Student: The target is Ribonuclease HII: MRHKAHPGPDLELECALLRSNRAIKTLCGVDEAGRGPLCGPVVAAAVVLDLDNLPVGLNDSKQLSAKKREQLFEQIYVTSQVGVGEASVAEIDALNILHASMLAMVRAVTALQGRLVVDHALIDGNRVPATLPVPGQAVVKGDAKSLSIAAASIIAKVTRDRIMAELDRDYPHYGWAKSQGYPTQAHLQALALHGVTPHHRRSFKPVKQLLPH

The starting binder is: DDDDDFELDSNDEEILAHFRRDIEETGPPVAEKTLSIWVLWLESLFDSPREIRALKKRMERIIREVRQ

Computed backbone of the complex, before any changes:
Amino acid sequence: MRHKAHPGPDLELECALLRSNRAIKTLCGVDEAGRGPLCGPVVAAAVVLDLDNLPVGLNDSKQLSAKKREQLFEQIYVTSQVGVGEASVAEIDALNILHASMLAMVRAVTALQGRLVVDHALIDGNRVPATLPVPGQAVVKGDAKSLSIAAASIIAKVTRDRIMAELDRDYPHYGWAKSQGYPTQAHLQALALHGVTPHHRRSFKPVKQLLPH
Amino acid sequence: DDDDDFELDSNDEEILAHFRRDIEETGPPVAEKTLSIWVLWLESLFDSPREIRALKKRMERIIREVRQ
């Protein structure tokens, strides 16, 4: 049975905000990647699209091959303004994953502010970071609704996937280049056999239960 | 059931996609043991008992689907 497909993300929300609120001249979409993995940082991106020069194929982001995602990554950087922020494993463990994700998003918007004025942020999810430096608005399933958030999701994911590929070279027994650090059977077996690394999130219960008291 | 009606977001759907891929790749025999570790993992990610229960139910469905 065919699922009733939405047409993908578009610019309706962006355009409505720009028309209805004269204080908003520049808005960004924000998303993070890496909340779920047992290891590595969480990465967020903030993207201001050029509405006259949109990346091609951005509206199909959920069904993208890795190759197409890399192509869109390059197009977004060429055509748009991008800020990237991270929260480290140490920060995840000190705060928790929810607050670390919000910190990464704040850092992404702050990085973007170093290059241009940003008036408003569309945030994927159901919560706006309390310390966001601009007014923000949560958009549930925002990467399926807002092209700005969809662009941010691609930047965050590719950036984080590249970090995990680099860590995999240093720690090759855990399969991070393939799993991106998710608790796959292979990753859990590697933890049992080779132990916890400095990149594992010690506050996550599957990792924590392997640590001495 | 209220947990069946819980609206999943993109992060929830990504979690389920990773879980499905892992179960498909490893085969059927360890699903119950693997699920308990994935539930501990969900407790690290979410504050909402309702969201955790909804995701667990979806994971249980995935295990049944892959076994067939």
């Amino acid at each position: 049975m065919r699922h009733k497909a939405h047409p993908g993300p578009d610019l309706e929300l962006e355009c409505a905000l720009l028309r209805s609120n004269r204080a908003i001249k520049t808005l960004c979409g924000v998303d993070e990647a890496g909340r779920g993995p047992l290891c590595g940082p969480v990465v967020a991106a903030a993207v201001v699209l050029d509405l006259d020069n949109l990346p091609v194929g951005l509206n199909d982001s959920k069904q993208l091959s890795a190759k197409k995602r890399e192509q869109l990554f390059e197009q977004i950087y060429v055509t748009s303004q991008v800020g990237v922020g991270e929260a480290s494993v140490a920060e995840i463990d000190a705060l928790n994953i929810l607050h670390a994700s919000m910190l990464a998003m704040v850092r992404a918007v702050t990085a973007l502010q170093g290059r241009l004025v940003v008036d408003h942020a569309l945030i994927d999810g159901n919560r706006v970071p309390a310390t966001l430096p601009v007014p923000g608005q949560a958009v549930v399933k925002g990467d399926a609704k807002s092209l700005s958030i969809a662009a941010a999701s691609i930047i965050a994911k590719v950036t984080r996937d590249r970090i995990m590929a680099e860590l995999d070279r240093d720690y090759p027994h855990y399969g991070w280049a393939k799993s991106q650090g998710y608790p796959t059977q292979a990753h859990l077996q590697a933890l049992a056999l080779h132990g916890v690394t400095p990149h594992h999130r010690r506050s996550f219960k599957p990792v924590k239960q392997l640590l001495p008291h | 059931d209220d947990d069946d009606d819980f609206e999943l977001d993109s992060n929830d759907e990504e979690i389920l996609a990773h879980f499905r891929r892992d179960i498909e790749e490893t085969g059927p025999p360890v699903a119950e043991k693997t699920l308990s570790i994935w539930v501990l993992w969900l407790e690290s990610l979410f504050d909402s008992p309702r969201e955790i229960r909804a995701l667990k139910k979806r994971m249980e469905r995935i295990i049944r689907e892959v076994r067939q």

Tutor: Every structure and binding outcome here is a computed prediction, and nothing has been measured.

Student: Does Glu25→Ala/Ser44→Lys strengthen the binder's hold?

Tutor: No, predicted binding gets much weaker, so the start remains the current lead. Ala25 loses the salt bridge to target Lys178. Lys44 loses serine's packing on target Phe204 and its hydrogen bond to the backbone of target Lys205. The binder also shifts, and either swap could be responsible.

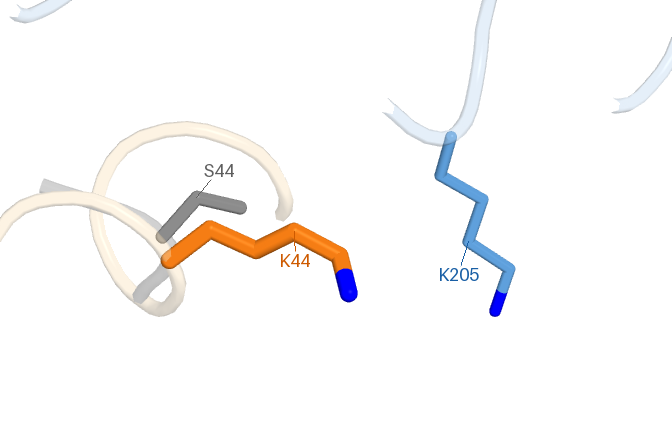
Ser44→Lys near target Lys205, with the old binder laid onto the new pose, the old side chain gray, the new orange and the target blue. Only one of the repeated predictions is pictured each time, with dashes for its possible hydrogen bonds; the text counts only contacts that most of the models share.

Student: Does His18→Arg/Trp41→Tyr weaken or strengthen binding?

Tutor: Neither; the prediction is steady, and the lead stays. Arg18 still rests on target Tyr182 but brings positive charge near target Lys157. Tyr41 keeps tryptophan's hydrogen bond to the target's Gly36 backbone, while trading contact with target Tyr182 and Phe204 for Leu38.

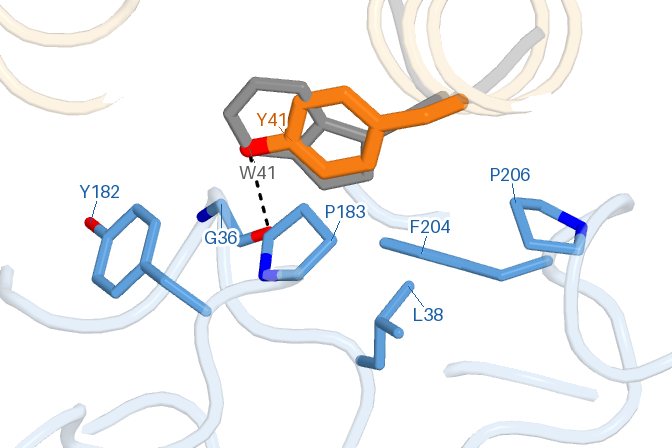
Trp41→Tyr among target Gly36, Leu38, Tyr182, Pro183, Phe204 and Pro206.

Student: True or false: Asn11→Leu/Trp41→Tyr would favor binding.

Tutor: True, as modelled, and this becomes the current lead. Asn11 only grazed target Arg35, whereas leucine packs against it, plausibly using arginine's hydrocarbon stretch. Tyr41 sits as in the previous round. Neither swap appears alone, so the credit stays with the pair.

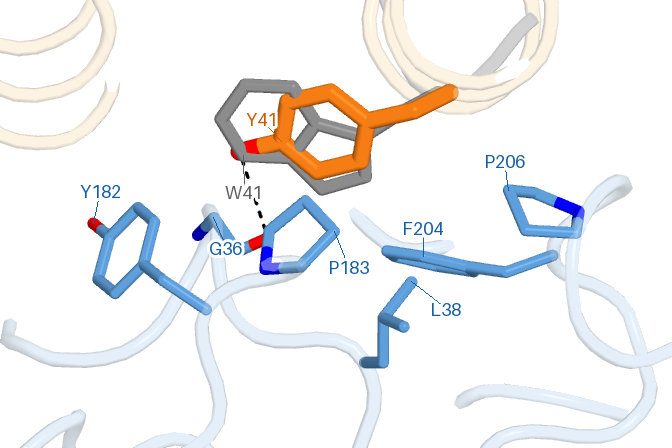
Trp41→Tyr with target Gly36, Leu38, Tyr182, Pro183, Phe204 and Pro206.

Student: Can you tell me whether Leu8→Arg/Glu25→Tyr weakens or strengthens the grip?

Tutor: It weakens the predicted grip, so both are dropped. In the binder's opening loop, position 8 loses its backbone hydrogen bond to target Lys141. Tyr25, like alanine earlier, forfeits the salt bridge to target Lys178, suggesting that negative charge is useful there.

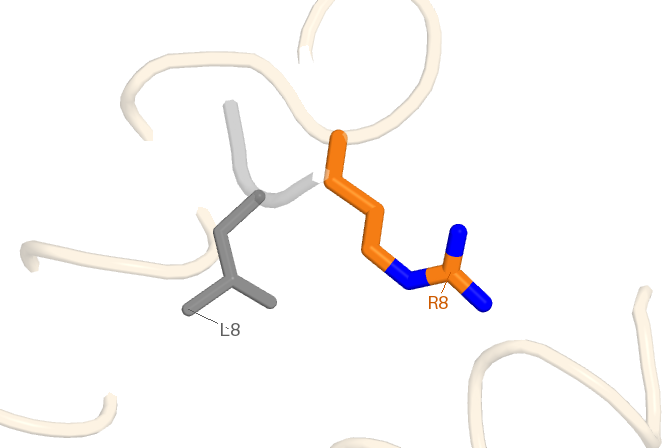
Leu8→Arg, with no target residue close enough to draw.

Student: Does Ser10→Phe/Leu40→Ser tighten the hold?

Tutor: No, computed binding gets weaker, and the lead stands. Phe10, like serine, only brushes target Lys62 and Asp143. On the binder's second helix, Leu40 lay against target Lys205, and serine is probably too short to replace that packing.

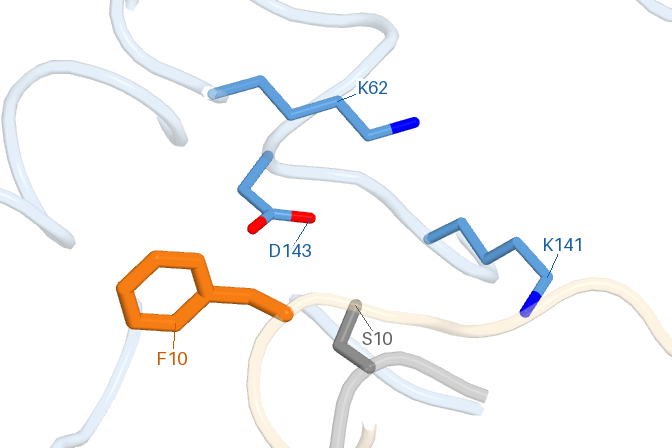
Ser10→Phe near target Lys62, Lys141 and Asp143.

Student: Does Asp22→Ser/Thr34→Tyr weaken or strengthen binding?

Tutor: It weakens predicted binding, so neither is kept. Ser22, on the first helix, retains the hydrogen bond to the target's Gln185 backbone but loses aspartate's packing on target Thr184 and Gln185. Tyr34 packs on target Gln185 and Leu188, where threonine hardly reached, which apparently isn't enough.

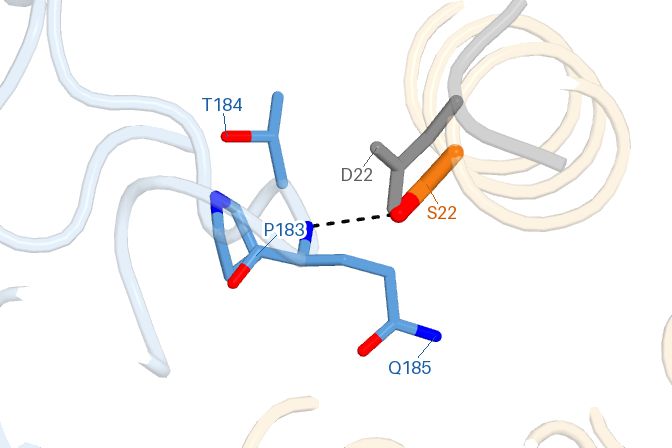
Asp22→Ser beside target Pro183, Thr184 and Gln185.

Student: True or false: Ser44→Lys/Leu45→His would favor binding over the current lead.

Tutor: False; it is expected to disfavor binding and is set aside. Lys44 reaches target Pro206 and Gln209 but again gives up serine's backbone hydrogen bond. His45 keeps leucine's contact with target Phe204 and loses target Gly36. A small polar residue beside a hydrophobic one seems to fit better.

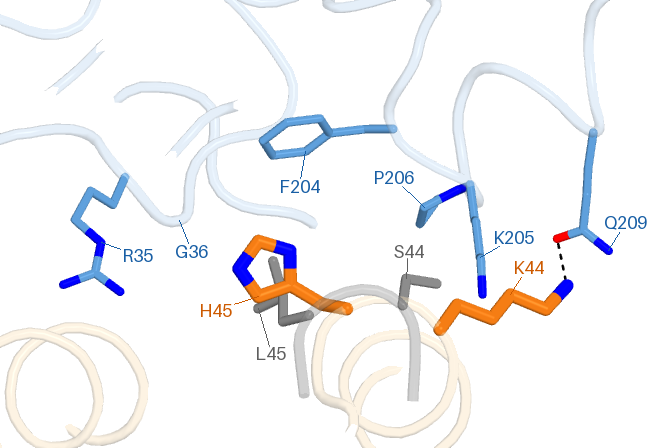
Ser44→Lys/Leu45→His near target Gly36, Phe204, Lys205, Pro206 and Gln209, with the old binder laid onto the new pose.

Student: Would Glu14→Phe/Thr34→Leu loosen or tighten the grip?

Tutor: It loosens the modelled grip sharply, leaving the lead unchanged. Phe14 lies against target Lys62 and Tyr182 but cannot make glutamate's hydrogen bond to that tyrosine. Position 34 just skims target Gln185 either way, so the lost bond is the likelier cause.

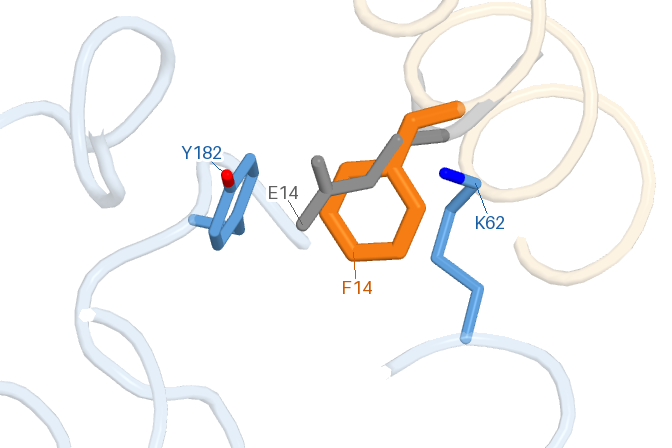
Glu14→Phe beside target Lys62 and Tyr182.

Student: Does Glu14→Met/His18→Leu strengthen the hold?

Tutor: No, predicted binding gets far weaker, and both are discarded. Each new side chain still touches target Tyr182, but the hydrogen bond from position 14 is gone again. Greasy contact alone seems a poor substitute around this tyrosine.

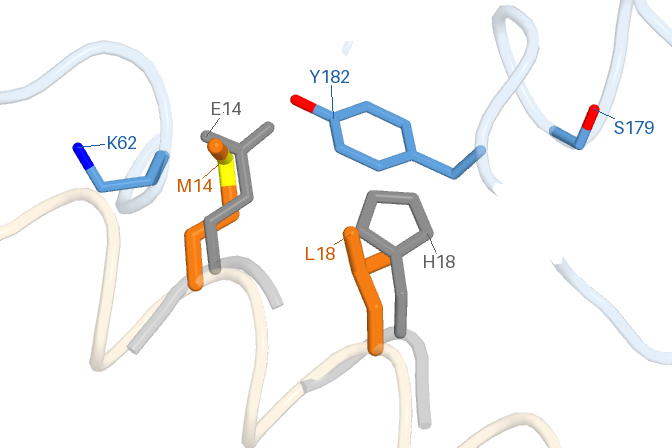
Glu14→Met/His18→Leu near target Lys62, Ser179 and Tyr182.

Student: Does Glu14→Trp/Asp22→His weaken or strengthen binding?

Tutor: It greatly weakens computed binding, so the lead holds. Trp14 also packs on target Tyr182 without the hydrogen bond. His22 touches target Gln185 but loses both the bond to its backbone and contact with target Thr184. Binder His18 comes off the tyrosine too.

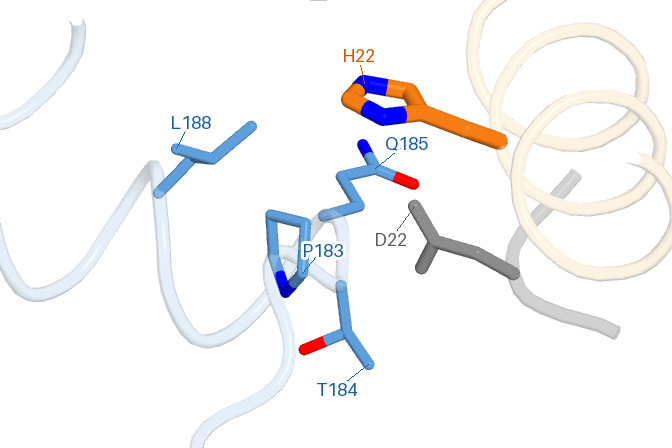
Asp22→His near target Pro183, Thr184, Gln185 and Leu188.

Student: True or false: Asp22→Tyr/Ser44→Lys would favor binding.

Tutor: False; the prediction strongly disfavors it, and neither carries forward. Tyr22 leaves target Thr184 and Gln185 for Leu188 and Leu210, while Lys44 bonds to the backbone of target Ser203 instead of Lys205. The binder shifts and its Trp38 loses target Pro183, perhaps because the larger side chains don't fit the old arrangement.

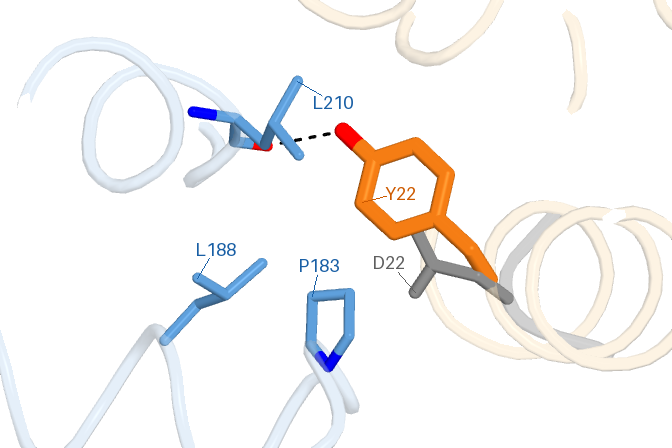
Asp22→Tyr with target Pro183, Leu188 and Leu210, the old binder laid onto the new pose.

Student: Can you say whether Leu11→Tyr/Leu45→Asn weakens or strengthens the grip?

Tutor: It weakens the expected grip severely, so both leucines stay. Tyr11 keeps target Arg35 and adds a hydrogen bond to the target's Gly36 backbone. But polar Asn45 scarcely reaches target Gly36 and Phe204, where leucine packed, and binder Glu14 loses target Tyr182. Those losses may outweigh the new bond.

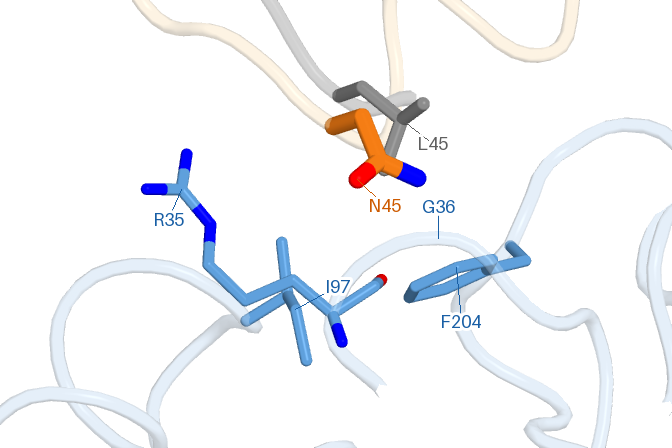
Leu45→Asn near target Arg35, Gly36, Ile97 and Phe204.

Student: Does Tyr41→Phe/Leu45→Met improve the hold?

Tutor: No, modelled binding falls a long way, and the lead remains. Met45 keeps leucine's partners. Phe41 has no hydroxyl to bond with the target's Gly36 backbone, and trades target Leu38 and Pro206 for Tyr182. That points toward the hydroxyl, though methionine may contribute.

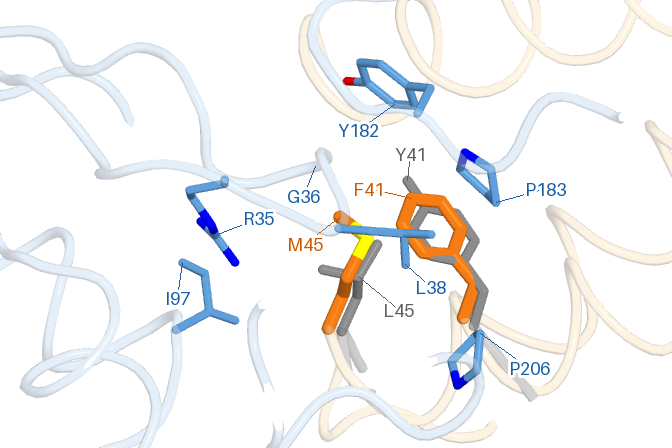
Tyr41→Phe/Leu45→Met among target Arg35, Gly36, Leu38, Ile97, Tyr182, Pro183 and Pro206.

Student: Does Leu11→His/Glu13→Asp weaken or strengthen binding?

Tutor: It weakens predicted binding heavily, so neither is adopted. His11 still lies against target Arg35, though it is more polar than leucine. Asp13 keeps glutamate's charge but loses the salt bridge to target Lys141, probably because it is one carbon shorter.

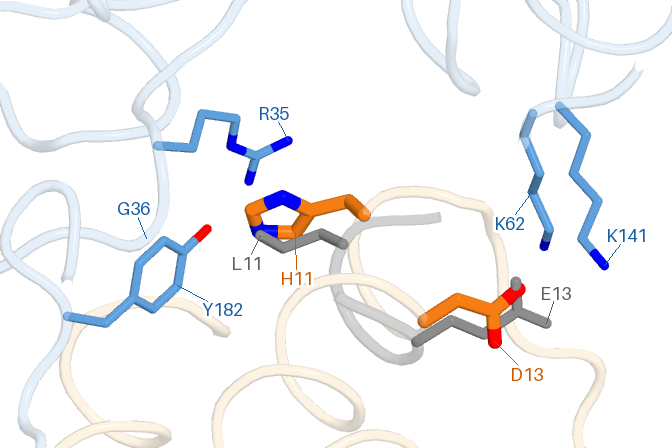
Leu11→His/Glu13→Asp near target Arg35, Gly36, Lys62, Lys141 and Tyr182.

Student: True or false: Leu11→Met/Tyr41→Arg would favor binding.

Tutor: False; computed binding is far poorer, and the lead is unchanged. Met11 stays on target Arg35. Arg41 bonds to the backbone of target Arg35 and Gly36, but abandons the ring's packing on target Leu38, Pro183 and Pro206 and approaches the like-charged target Arg201. The binder shifts, suggesting that hydrogen bonding alone isn't enough here.

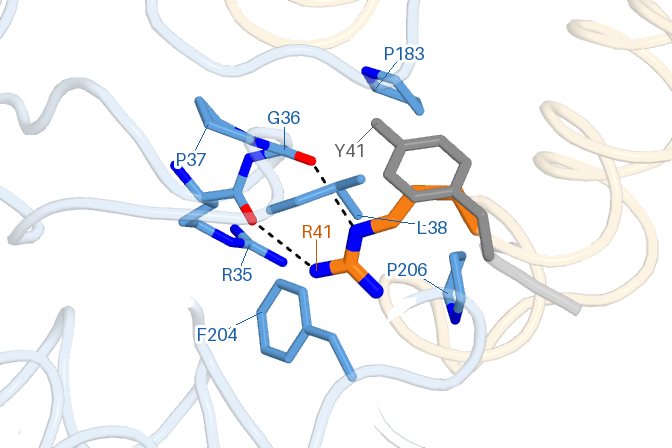
Tyr41→Arg among target Arg35, Gly36, Pro37, Leu38, Pro183, Phe204 and Pro206.

Student: Would Leu8→Ile/Asp22→Asn weaken or strengthen the grip?

Tutor: It weakens the predicted grip, so both are dropped. Ile8 loses the backbone bond to target Lys141. Asn22 keeps target Thr184 and the bond to the Gln185 backbone, but packs less. Target Gln185 lies near a helix's start, where aspartate's negative charge may suit the exposed backbone amides.

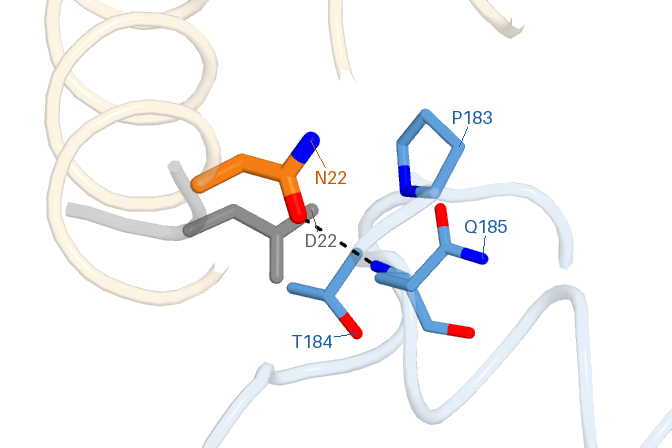
Asp22→Asn beside target Pro183, Thr184 and Gln185.

Student: Does Ile37→Gln/Glu43→Gly strengthen the hold?

Tutor: Yes, predicted binding strengthens, making this the current lead. Gln37 gives up isoleucine's contact with target Pro206, keeps target Leu188 and adds a hydrogen bond to target Gln185. Binder Thr34 and Trp38 gain packing on target Gln185 and Tyr182, respectively. Gly43 loses the salt bridge to target Lys205, so the new contacts plausibly compensate, though the swaps aren't separated.

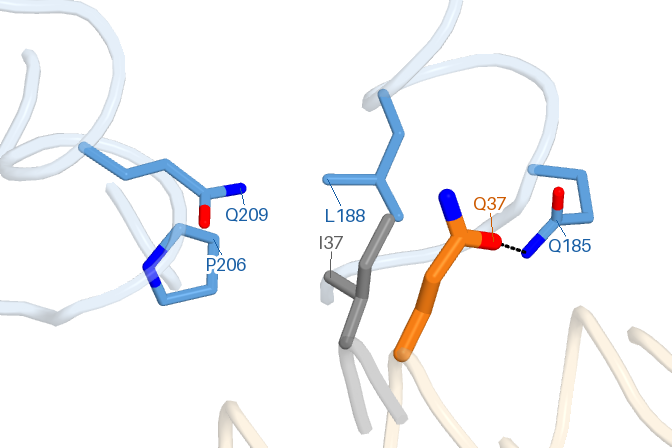
Ile37→Gln among target Gln185, Leu188, Pro206 and Gln209.

Student: Does Ala31→Asp/Glu32→Leu weaken or strengthen binding?

Tutor: Neither; the prediction is about level, so the lead stays. These second-helix positions have no lasting target contact before or after, and the gains and losses elsewhere seem to cancel.

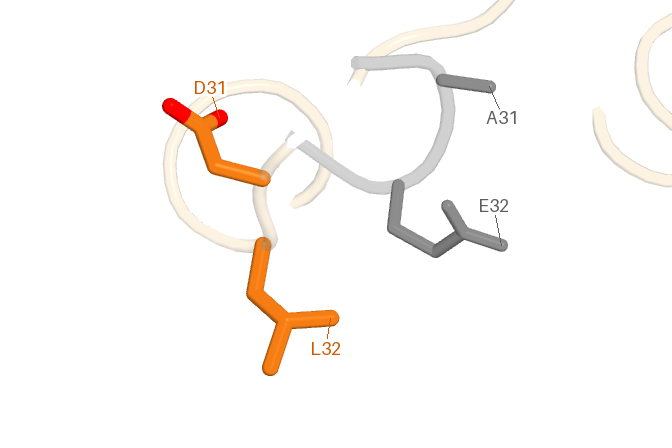
Ala31→Asp/Glu32→Leu, with the old binder laid onto the new pose and no target residue close enough to draw.

Student: Which design is best overall?

Tutor: The one carrying Asn11→Leu/Ile37→Gln/Trp41→Tyr/Glu43→Gly, predicted to bind far better than the start, with a confidently modelled interface.

Its sequence is: DDDDDFELDSLDEEILAHFRRDIEETGPPVAEKTLSQWVLYLGSLFDSPREIRALKKRMERIIREVRQ

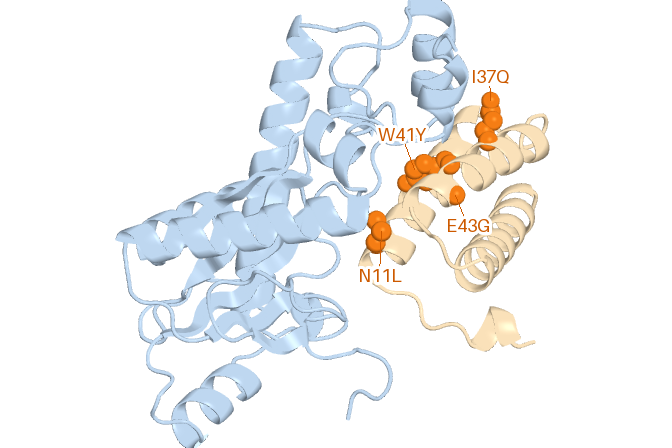
The whole final complex, target pale blue and binder pale orange, with side chains that differ from the start as orange spheres.

Student: What does this target want from a binder?

Tutor: On the binder's second helix, the predictions favor a hydrogen-bonding aromatic at 41, against target Gly36, Leu38, Pro183 and Pro206, with Trp38 on target Tyr182 and Pro183. They favor small, polar Ser44 at the target's Lys205 backbone, hydrophobic Leu40 and Leu45 on target Lys205 and Phe204, and Gln37 bonding to target Gln185.

On the first helix, they favor Leu11 on target Arg35, Glu14 and His18 at target Tyr182, compact Asp22 at the target's Gln185 backbone, and Glu25 opposite target Lys178. Leu8 and Glu13 also seem worth keeping, although the final model lacks Glu13's salt bridge, as well as Glu14's hydrogen bond.

Since all swaps come in pairs, these preferences are inferences. The predictions argue against hydrophobic replacements at 14, bulky rings at 22, lysine at 44, phenylalanine or arginine at 41, and replacing Leu45, especially where a swap sacrifices a hydrogen bond to the target's backbone.